# Minibinder design against the UPF0260 protein HWE27_07515

The target is HWE27_07515, a UPF0260 family protein from Pseudomonadota; the sequence used may be a single domain of it. Its site combines exposed strand edges, hydrophobic side chains and many acidic residues. All structures and binding outcomes here come from a model, and none has been measured.

Target sequence: MPKQPFWKTTPLEAMTDEQWESLCDGCGKCCVYKIEDEDGELYQTDVCCQYFNADTCQCSDYENRLTLVPDCIQVTPKGAKEYEWLPNTCAYKLLAHGRDLPSWHPLVSGDPQSVHNENRSARNKVISEKRAGDLEDHVIAILIPDDPDSDPLSDFEADINPDNPSNQASKNSKK

Starting binder: MVEYLARQIRAIKRELREVQQDPSMSAETKFLYAERLIYLMRARRAAMEAEGVEDPWPRRRRQ

Computed backbone of the complex, before any changes:
């Protein structure tokens, strides 16, 4: 019998640990900070966790991340549905909301690099929290939750921002 | 001034959402709207300090 892909037939709560871990597309966007204001509105920043490697999109100490980083989470089936700040393209969030995986997902494409080659990762788009200063100065977008076409970090062009049109002039010119 | 800037922030947030959802808008345009939002947020924070208004919600970071 031909088998459908496990993510189409297996409830999230019933997945094996191996199946669950394989859903991560390696985009790295969950290691990039968001800000939540008093009204619950979410803002995307271009600032990443100090343990995030922006070239590889991998955590440098994945085993200890939950101890080292108070804001870090392990995504559960419940969290995949409830956490609005998860990237809209996150496989866990997509599946929790009854959506399919995109064509560039490694499980679909067969290529673990397709997330990067299709410009759907945080690779080379972010500044470490150790250098960024206040997160509020690094807002690049408002997060529009549960809209798979809204992917502001992936769409962000970091070379526009590193020396934004007024960055050095505005900070220096007024003294 | 705090109330005025809060209204301006609400207006720019509405505009930024529209720009973010418009496929004809360039990355540069989206970034310019985000910069306007940052400017207003910074100005509101400064006005709150000057007027002695306490920020009721320190911005909560998420990962």
């Amino acid at each position: 019998m031909p088998k459908q892909p496990f993510w189409k037939t297996t409830p999230l709560e019933a997945m094996t640990d191996e199946q669950w871990e394989s859903l991560c597309d390696g985009c790295g966007k969950c290691c990039v900070y968001k800000i939540e204001d008093e009204d619950g509105e979410l803002y995307q920043t271009d600032v990443c966790c100090q343990y995030f490697n922006a070239d590889t999109c991998q955590c440098s100490d994945y085993e200890n991340r939950l101890t080292l980083v108070p804001d870090c989470i392990q995504v559960t089936p419940k969290g995949a549905k409830e956490y609005e700040w998860l990237p809209n393209t996150c496989a866990y969030k997509l599946l929790a909301h009854g959506r399919d995986l995109p064509s560039w997902h490694p499980l679909v494409s067969g290529d673990p690099q397709s997330v990067h080659n299709e410009n759907r990762s945080a690779r080379n788009k972010v500044i470490s929290e150790k250098r960024a200063g206040d997160l509020e100065d690094h807002v690049i977008a408002i997060l529009i939750p549960d809209d798979p076409d809204s992917d502001p970090l992936s769409d962000f062009e970091a070379d526009i921002n590193p020396d934004n049109p007024s960055n050095q002039a505005s900070k220096n010119s007024k003294k | 001034m705090v109330e005025y800037l809060a209204r301006q922030i609400r207006a720019i947030k509405r505009e930024l959402r529209e720009v973010q959802q418009d496929p004809s808008m360039s990355a540069e345009t989206k970034f310019l709207y985000a910069e306007r939002l940052i400017y207003l947020m910074r100005a509101r924070r400064a006005a709150m300090e000057a007027e002695g208004v306490e920020d009721p919600w320190p911005r909560r970071r998420r990962q």

The 63-residue binder lays two helices against the site and pairs a short C-terminal strand with target Lys34 and Glu36. Each mutant is built on and compared with the working design, the best so far.

## The helical face

The first mutant is p.Leu16His + p.Ile38Leu. Binder Leu16 rests on target Ile142, and Ile38 on target Asp137 and Val139. The pair is predicted to be severely damaging. The model cannot place this binder with confidence, so its contacts are unreadable. Either a polar ring at a hydrophobic contact or the altered branching at 38 could be responsible.

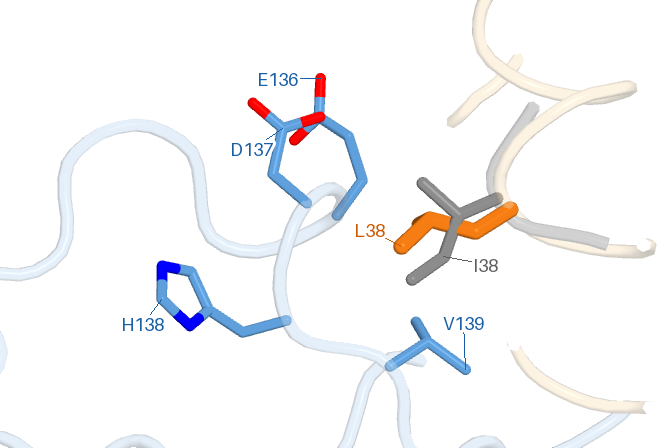
The p.Ile38Leu site near target Asp137 and Val139, with the old side chain gray, the new one orange and target residues blue. Each close-up shows one of several predicted models, with close polar atoms joined by dashes; the text goes by what most predictions agree on, which may be fewer bonds.

In p.Leu37Ile + p.Ile38Leu, the same change at 38 joins one at binder Leu37, which lies against target Tyr43. This mutant is predicted to bind far more weakly, again without a reliable pose. Both mutations merely move a methyl group, suggesting that shape matters here. The shared Leu38 is suspect, though never tested alone.

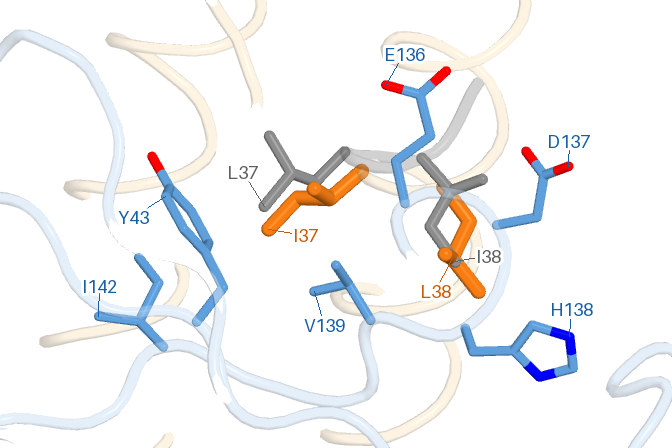
The p.Leu37Ile + p.Ile38Leu sites with target Tyr43, Asp137, Val139 and Ile142.

Next comes p.Ala27Val + p.Glu35Gln. Binder Ala27 touches target Glu157, while Glu35 has no lasting partner. The mutations are predicted to be tolerated, with no gain to carry forward. Val27 only grazes target Asp155, Phe156, Glu157 and Ile160, and Gln35 stays unengaged, so both probably sit at the margins.

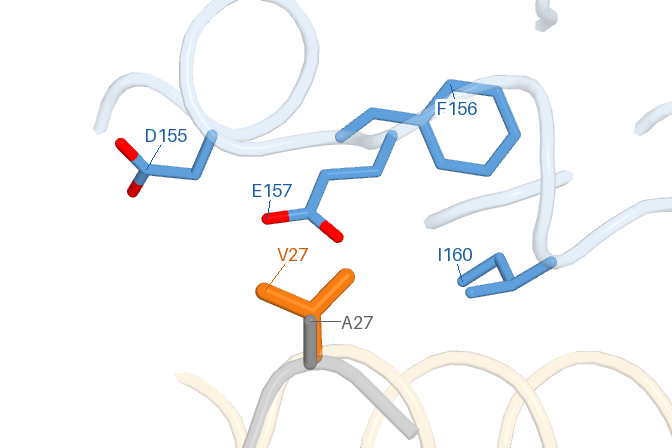
The p.Ala27Val site beside target Asp155, Phe156, Glu157 and Ile160.

## The C-terminal strand and its surroundings

The mutant p.Glu28Ser + p.Arg61Ile alters binder Glu28, which brushes target Ile160, and Arg61, which lies on target Tyr33 and Leu135 and forms salt bridges with Asp71 and Glu129. Predicted binding is about unchanged, and the working design stays. Ser28 is just as peripheral. Ile61 loses the bridges but contacts target Tyr33, Asp71 and Leu135, so nonpolar packing may suffice here.

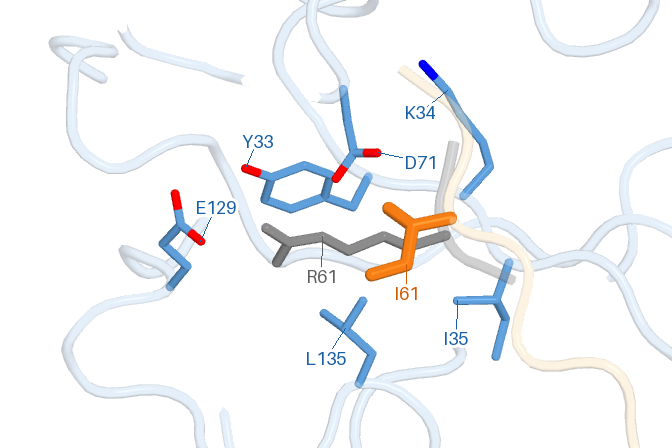
The p.Arg61Ile site among target Tyr33, Asp71, Glu129 and Leu135.

In p.Phe31Ile + p.Arg62Tyr, binder Phe31 starts against target Phe156, Ile160 and Asn161. Arg62 pairs its backbone with target Lys34, bridges to Glu36 and touches Trp85. The combination is predicted to be advantageous and becomes the working design. Tyr62 keeps the backbone pairing, hydrogen-bonds to target Glu36 and packs against Glu36, Leu42 and Trp85. Ile31 retains only target Phe156, while binder Lys30 gains a salt bridge to target Asp155. A ring with a polar tip plausibly suits the mixed surface around 62, although both mutations may contribute.

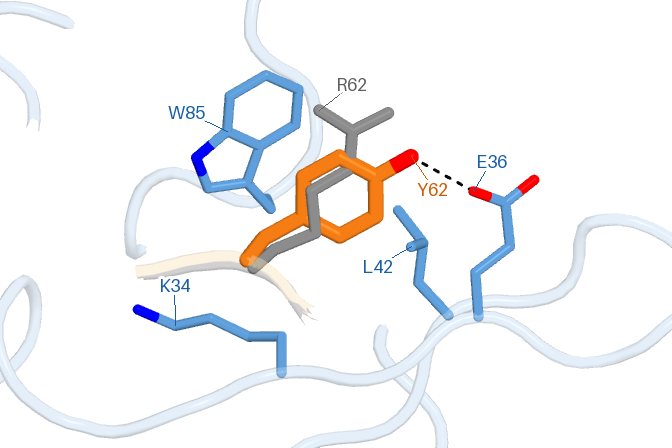
The p.Arg62Tyr site with target Lys34, Glu36, Leu42 and Trp85.

The mutant p.Tyr62Gln + p.Gln63Trp replaces that tyrosine and the terminal glutamine, which nestles among target Cys31, Tyr33, Cys49, Asp71 and Cys72 and hydrogen-bonds to Cys72 and Trp85. It is expected to be a weaker binder. Gln62 makes only glancing contacts, Trp63 reaches only target Trp85, and binder Arg60 loses its backbone bond to target Glu36. The strand appears to loosen, perhaps because the indole is too bulky for the glutamine's place.

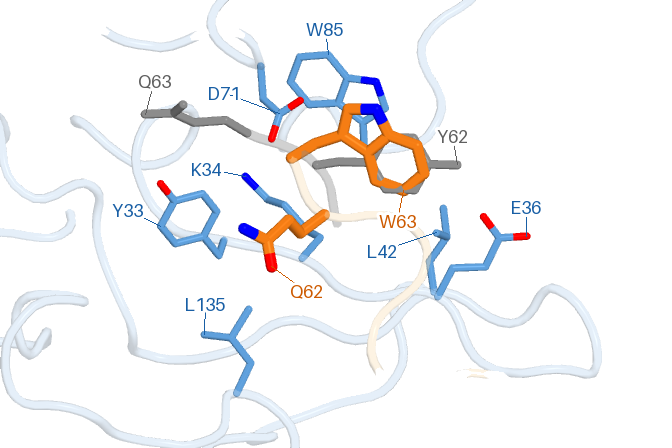
The p.Tyr62Gln + p.Gln63Trp sites with target Tyr33, Lys34, Glu36, Asp71 and Trp85.

With p.Gln20Met + p.Trp57Tyr, the changes fall in the first helix and the loop before the strand. Binder Gln20 touches target Ala141 and Ile142, hydrogen-bonding to the latter's backbone; Trp57 lies across target Ile35, Asp37, Tyr43 and Glu136. The pair is predicted to diminish binding greatly. Met20 cannot make that hydrogen bond and keeps only target Ala141, while Tyr57 touches only target Glu38. Either loss could account for the drop.

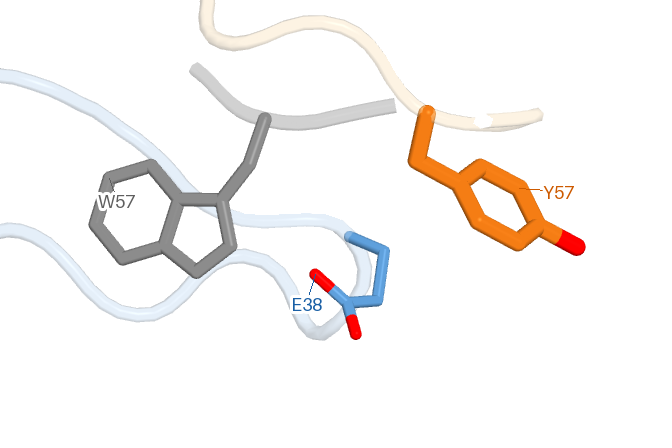
The p.Trp57Tyr site beside target Glu38, with the old binder laid onto the new pose.

The mutant p.Arg61Asn + p.Tyr62Phe changes the arginine bridging target Asp71 and Glu129 and removes the hydroxyl from the tyrosine beside target Glu36. Weaker binding is predicted. Asn61 keeps only target Tyr33, and Phe62 retains the ring packing without the hydrogen bond to target Glu36. Since isoleucine was tolerated at 61, lost packing on target Leu135 or the missing hydroxyl is a likelier cause than lost charge alone.

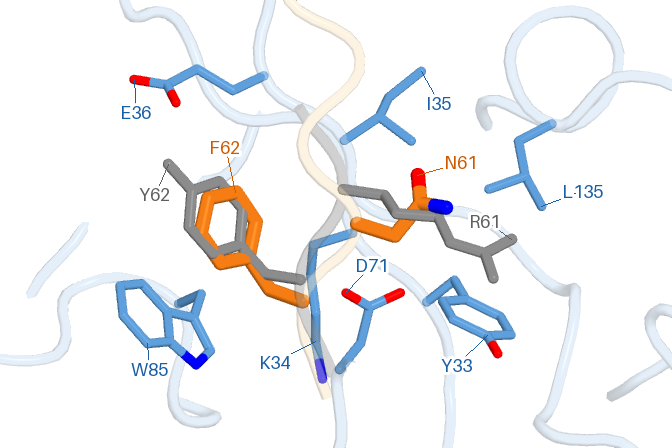
The p.Arg61Asn + p.Tyr62Phe sites with target Tyr33, Glu36, Asp71, Trp85 and Leu135.

## The helices along the acidic surface

In p.Arg17Lys + p.Ile38Val, binder Arg17 bridges to target Glu41 and touches Ile142, while Ile38 sits on target Asp137 and Val139. This mutant is predicted to bind more tightly, and both mutations enter the working design. Each new residue keeps its predecessor's partners, so the contacts do not explain the gain. Valine preserves the β-branch that leucine lacks and may fit more easily, but Lys17 could equally be responsible.

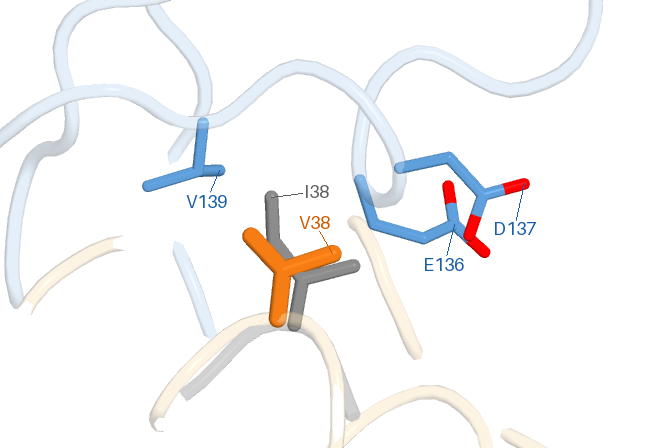
The p.Ile38Val site with target Glu136, Asp137 and Val139.

The mutant p.Lys13Val + p.Arg42Lys alters two charged residues. Binder Lys13 bridges to target Asp37 and Glu41, hydrogen-bonds to Tyr43 and touches Ile142; Arg42 bridges to target Asp137. The pair is predicted to be tolerated and is not adopted. Val13 packs on target Glu41, Tyr43 and Ile142, and Lys42 touches target Asp137 without a bridge. New salt bridges, from binder Arg10 to target Asp39 and binder Arg45 to target Asp134, may compensate.

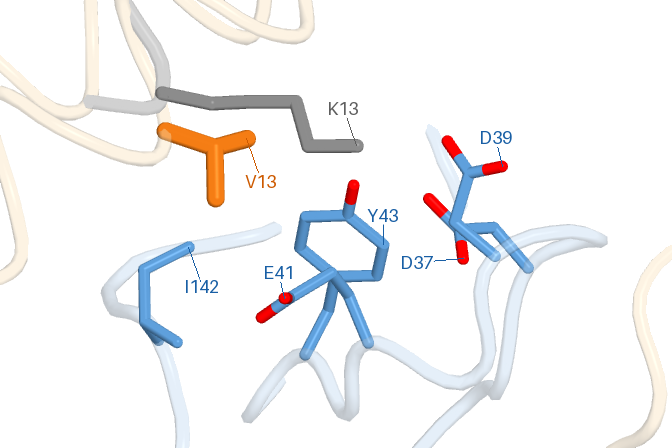
The p.Lys13Val site with target Asp37, Glu41, Tyr43 and Ile142.

In p.Ala11Arg + p.Ile31Arg, binder Ala11 has no steady partner and Ile31 leans on target Phe156. The mutant is level with the working design by the score and is set aside. Arg11 finds no partner, while Arg31 still reaches target Phe156, probably through its aliphatic stem. Extra positive charge brings no evident benefit at these positions.

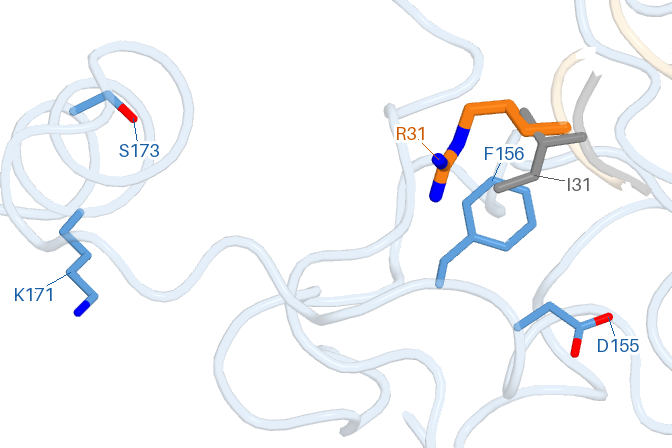
The p.Ile31Arg site near target Asp155 and Phe156.

## Around target Tyr43 and Glu36

The mutant p.Leu37Phe + p.Tyr62Gln changes the leucine on target Tyr43 and the tyrosine on target Leu42 and Trp85. It is expected to be a much weaker binder. Phe37 adds a contact with target Val139, but binder Met41 loses its own, which may indicate crowding. Gln62 keeps the strand pairing and hydrogen-bonds to target Glu36 and Trp85, yet no longer covers Leu42. Those polar contacts seem unable to offset the altered packing.

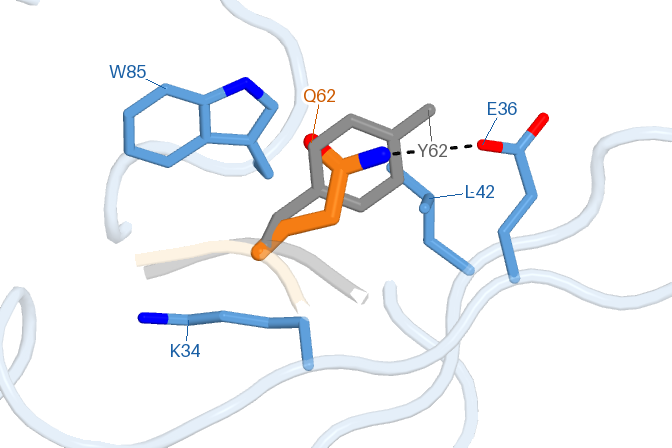
The p.Tyr62Gln site with target Lys34, Glu36, Leu42 and Trp85.

Next, p.Glu18Ala + p.Arg42Lys combines a change at binder Glu18, which has no regular target contact, with replacement of the arginine bridging target Asp137. No appreciable change in binding is predicted, and the working design stands. Ala18 stays out of contact, and Lys42 again touches target Asp137 without bridging. That salt bridge appears dispensable.

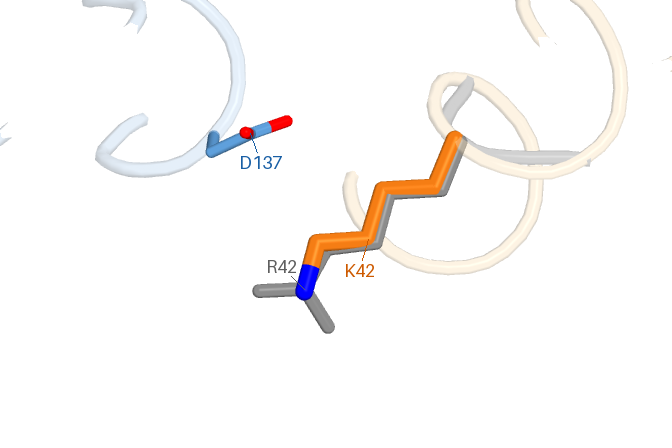
The p.Arg42Lys site beside target Asp137.

In p.Leu37Ile + p.Arg44Gln, binder Leu37 lies on target Tyr43 and Arg44 bridges to target Glu38. The pair is predicted to be damaging. Ile37 still touches target Tyr43, but Gln44 loses its partner, and binder Lys13 trades its bonds to target Glu41 and Tyr43 for one to Asp39. The lost charge may matter, though every mutant replacing Leu37 has fared worse, hinting at a need for leucine's shape.

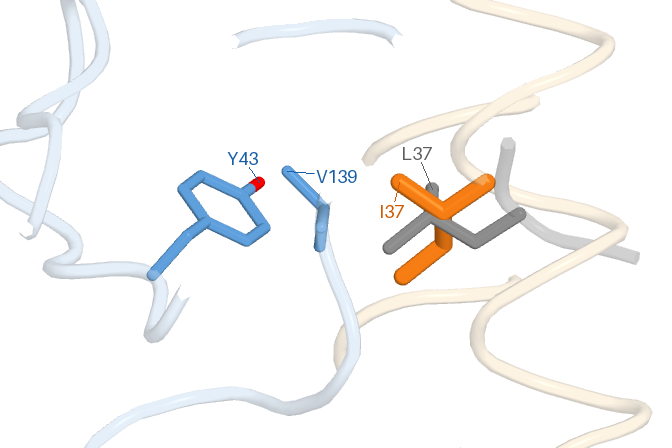
The p.Leu37Ile site with target Tyr43 and Val139.

The mutant p.Ile31Arg + p.Tyr62Arg replaces the isoleucine on target Phe156 and the tyrosine spanning target Glu36, Leu42 and Trp85. It is predicted to diminish binding. Arg31 keeps its contact, while Arg62 regains the salt bridge to target Glu36 but misses Leu42. Because Arg31 was tolerated earlier, losing the tyrosine is the likelier cause.

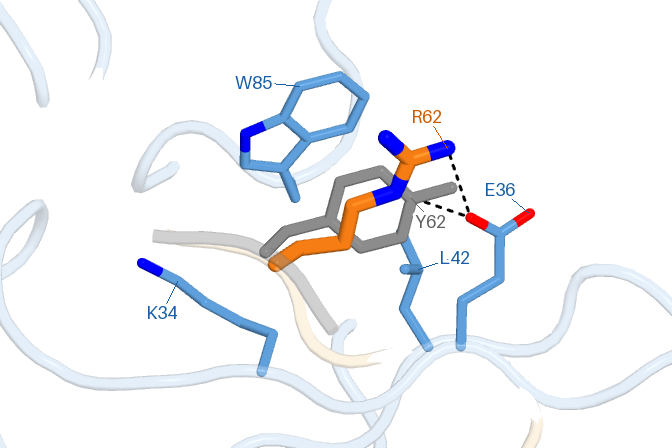
The p.Tyr62Arg site with target Lys34, Glu36, Leu42 and Trp85.

## The second helix and target Asp155

In p.Lys30Glu + p.Val38Lys, binder Lys30 bridges to target Asp155 and Val38 rests on target Asp137 and Val139. The mutant is inferior by the score. Glu30 loses contact, as might be expected of one acid near another. Lys38 touches target Asp137, His138 and Val139 but forms no salt bridge, so its length and charge may suit this spot poorly.

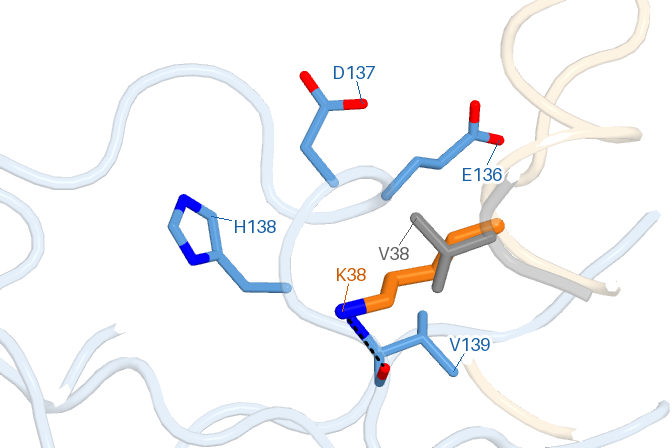
The p.Val38Lys site with target Asp137, His138 and Val139.

The mutant p.Ile31Arg + p.Met41Phe changes the binder residues lying on target Phe156 and Val139, respectively. It is predicted to bind about as tightly as the working design, which is retained. Arg31 has no stable contact this time, while Phe41 touches both target Tyr43 and Val139. Position 41 apparently has room for a ring, and position 31 seems to contribute little.

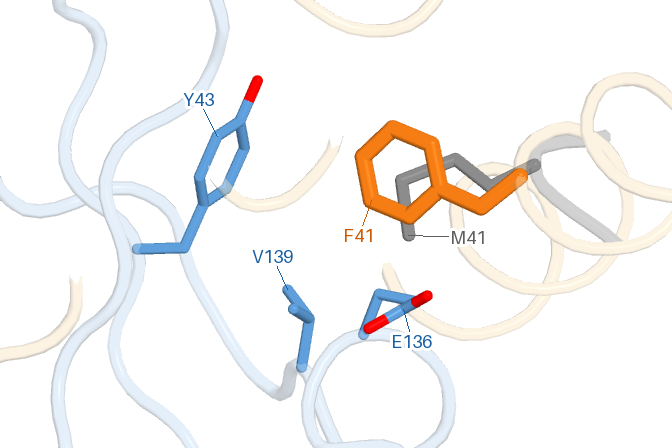
The p.Met41Phe site with target Tyr43, Glu136 and Val139.

In p.Lys13Ser + p.Lys30Phe, the replaced lysines bridge to target Asp37 and Glu41, and to target Asp155, respectively. This mutant is predicted to bind more weakly. The pose shifts: Ser13 keeps only target Tyr43, Phe30 settles on target Ala141 and Phe156, and binder Ile31 and Ala34 lose their contacts. Since valine was tolerated at 13, reduced packing there or the bulky, uncharged ring at 30 may be responsible.

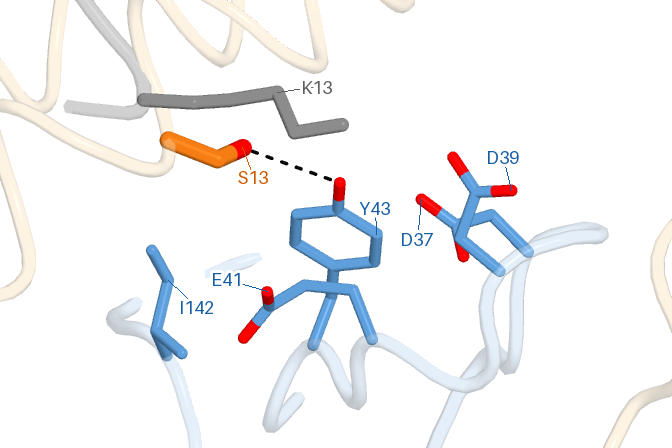
The p.Lys13Ser site with target Asp37, Glu41, Tyr43 and Ile142.

## The whole interface

The best design overall carries p.Arg17Lys + p.Phe31Ile + p.Ile38Val + p.Arg62Tyr. It is predicted to bind far more tightly than the starting binder, with a confidently modelled interface.

Final binder: MVEYLARQIRAIKRELKEVQQDPSMSAETKILYAERLVYLMRARRAAMEAEGVEDPWPRRRYQ

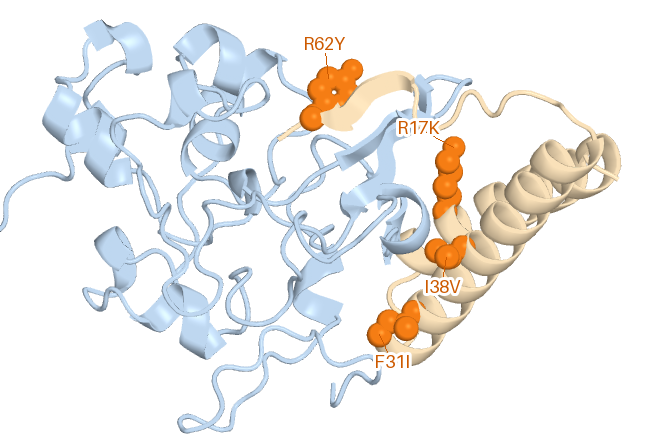
The final complex, with the target pale blue, the binder pale orange and side chains that differ from the start as orange spheres.

The predictions favor a binder strand paired with target Lys34 and Glu36, with tyrosine at 62 to cover target Leu42 and Trp85 while hydrogen-bonding to Glu36. Position 61 accepts arginine or isoleucine against target Tyr33 and Leu135. In the second helix, they favor leucine at 37 on target Tyr43 and a compact β-branched residue at 38 on target Val139.

Binder Leu16, Gln20, Trp57 and Gln63 are worth keeping, as are the positive charges at 30 and 44, although each was changed only alongside another residue. Lysine at 17 preserves the bridge to target Glu41. Positions 11, 18, 27, 28, 31, 35, 41 and 42 look more permissive, and 13 accepts lysine or valine.

The predictions argue against isoleucine or phenylalanine at 37, leucine or lysine at 38, an acid facing target Asp155, and replacing Tyr62. On this acidic target, they seem to favor well-fitted packing over added positive charge.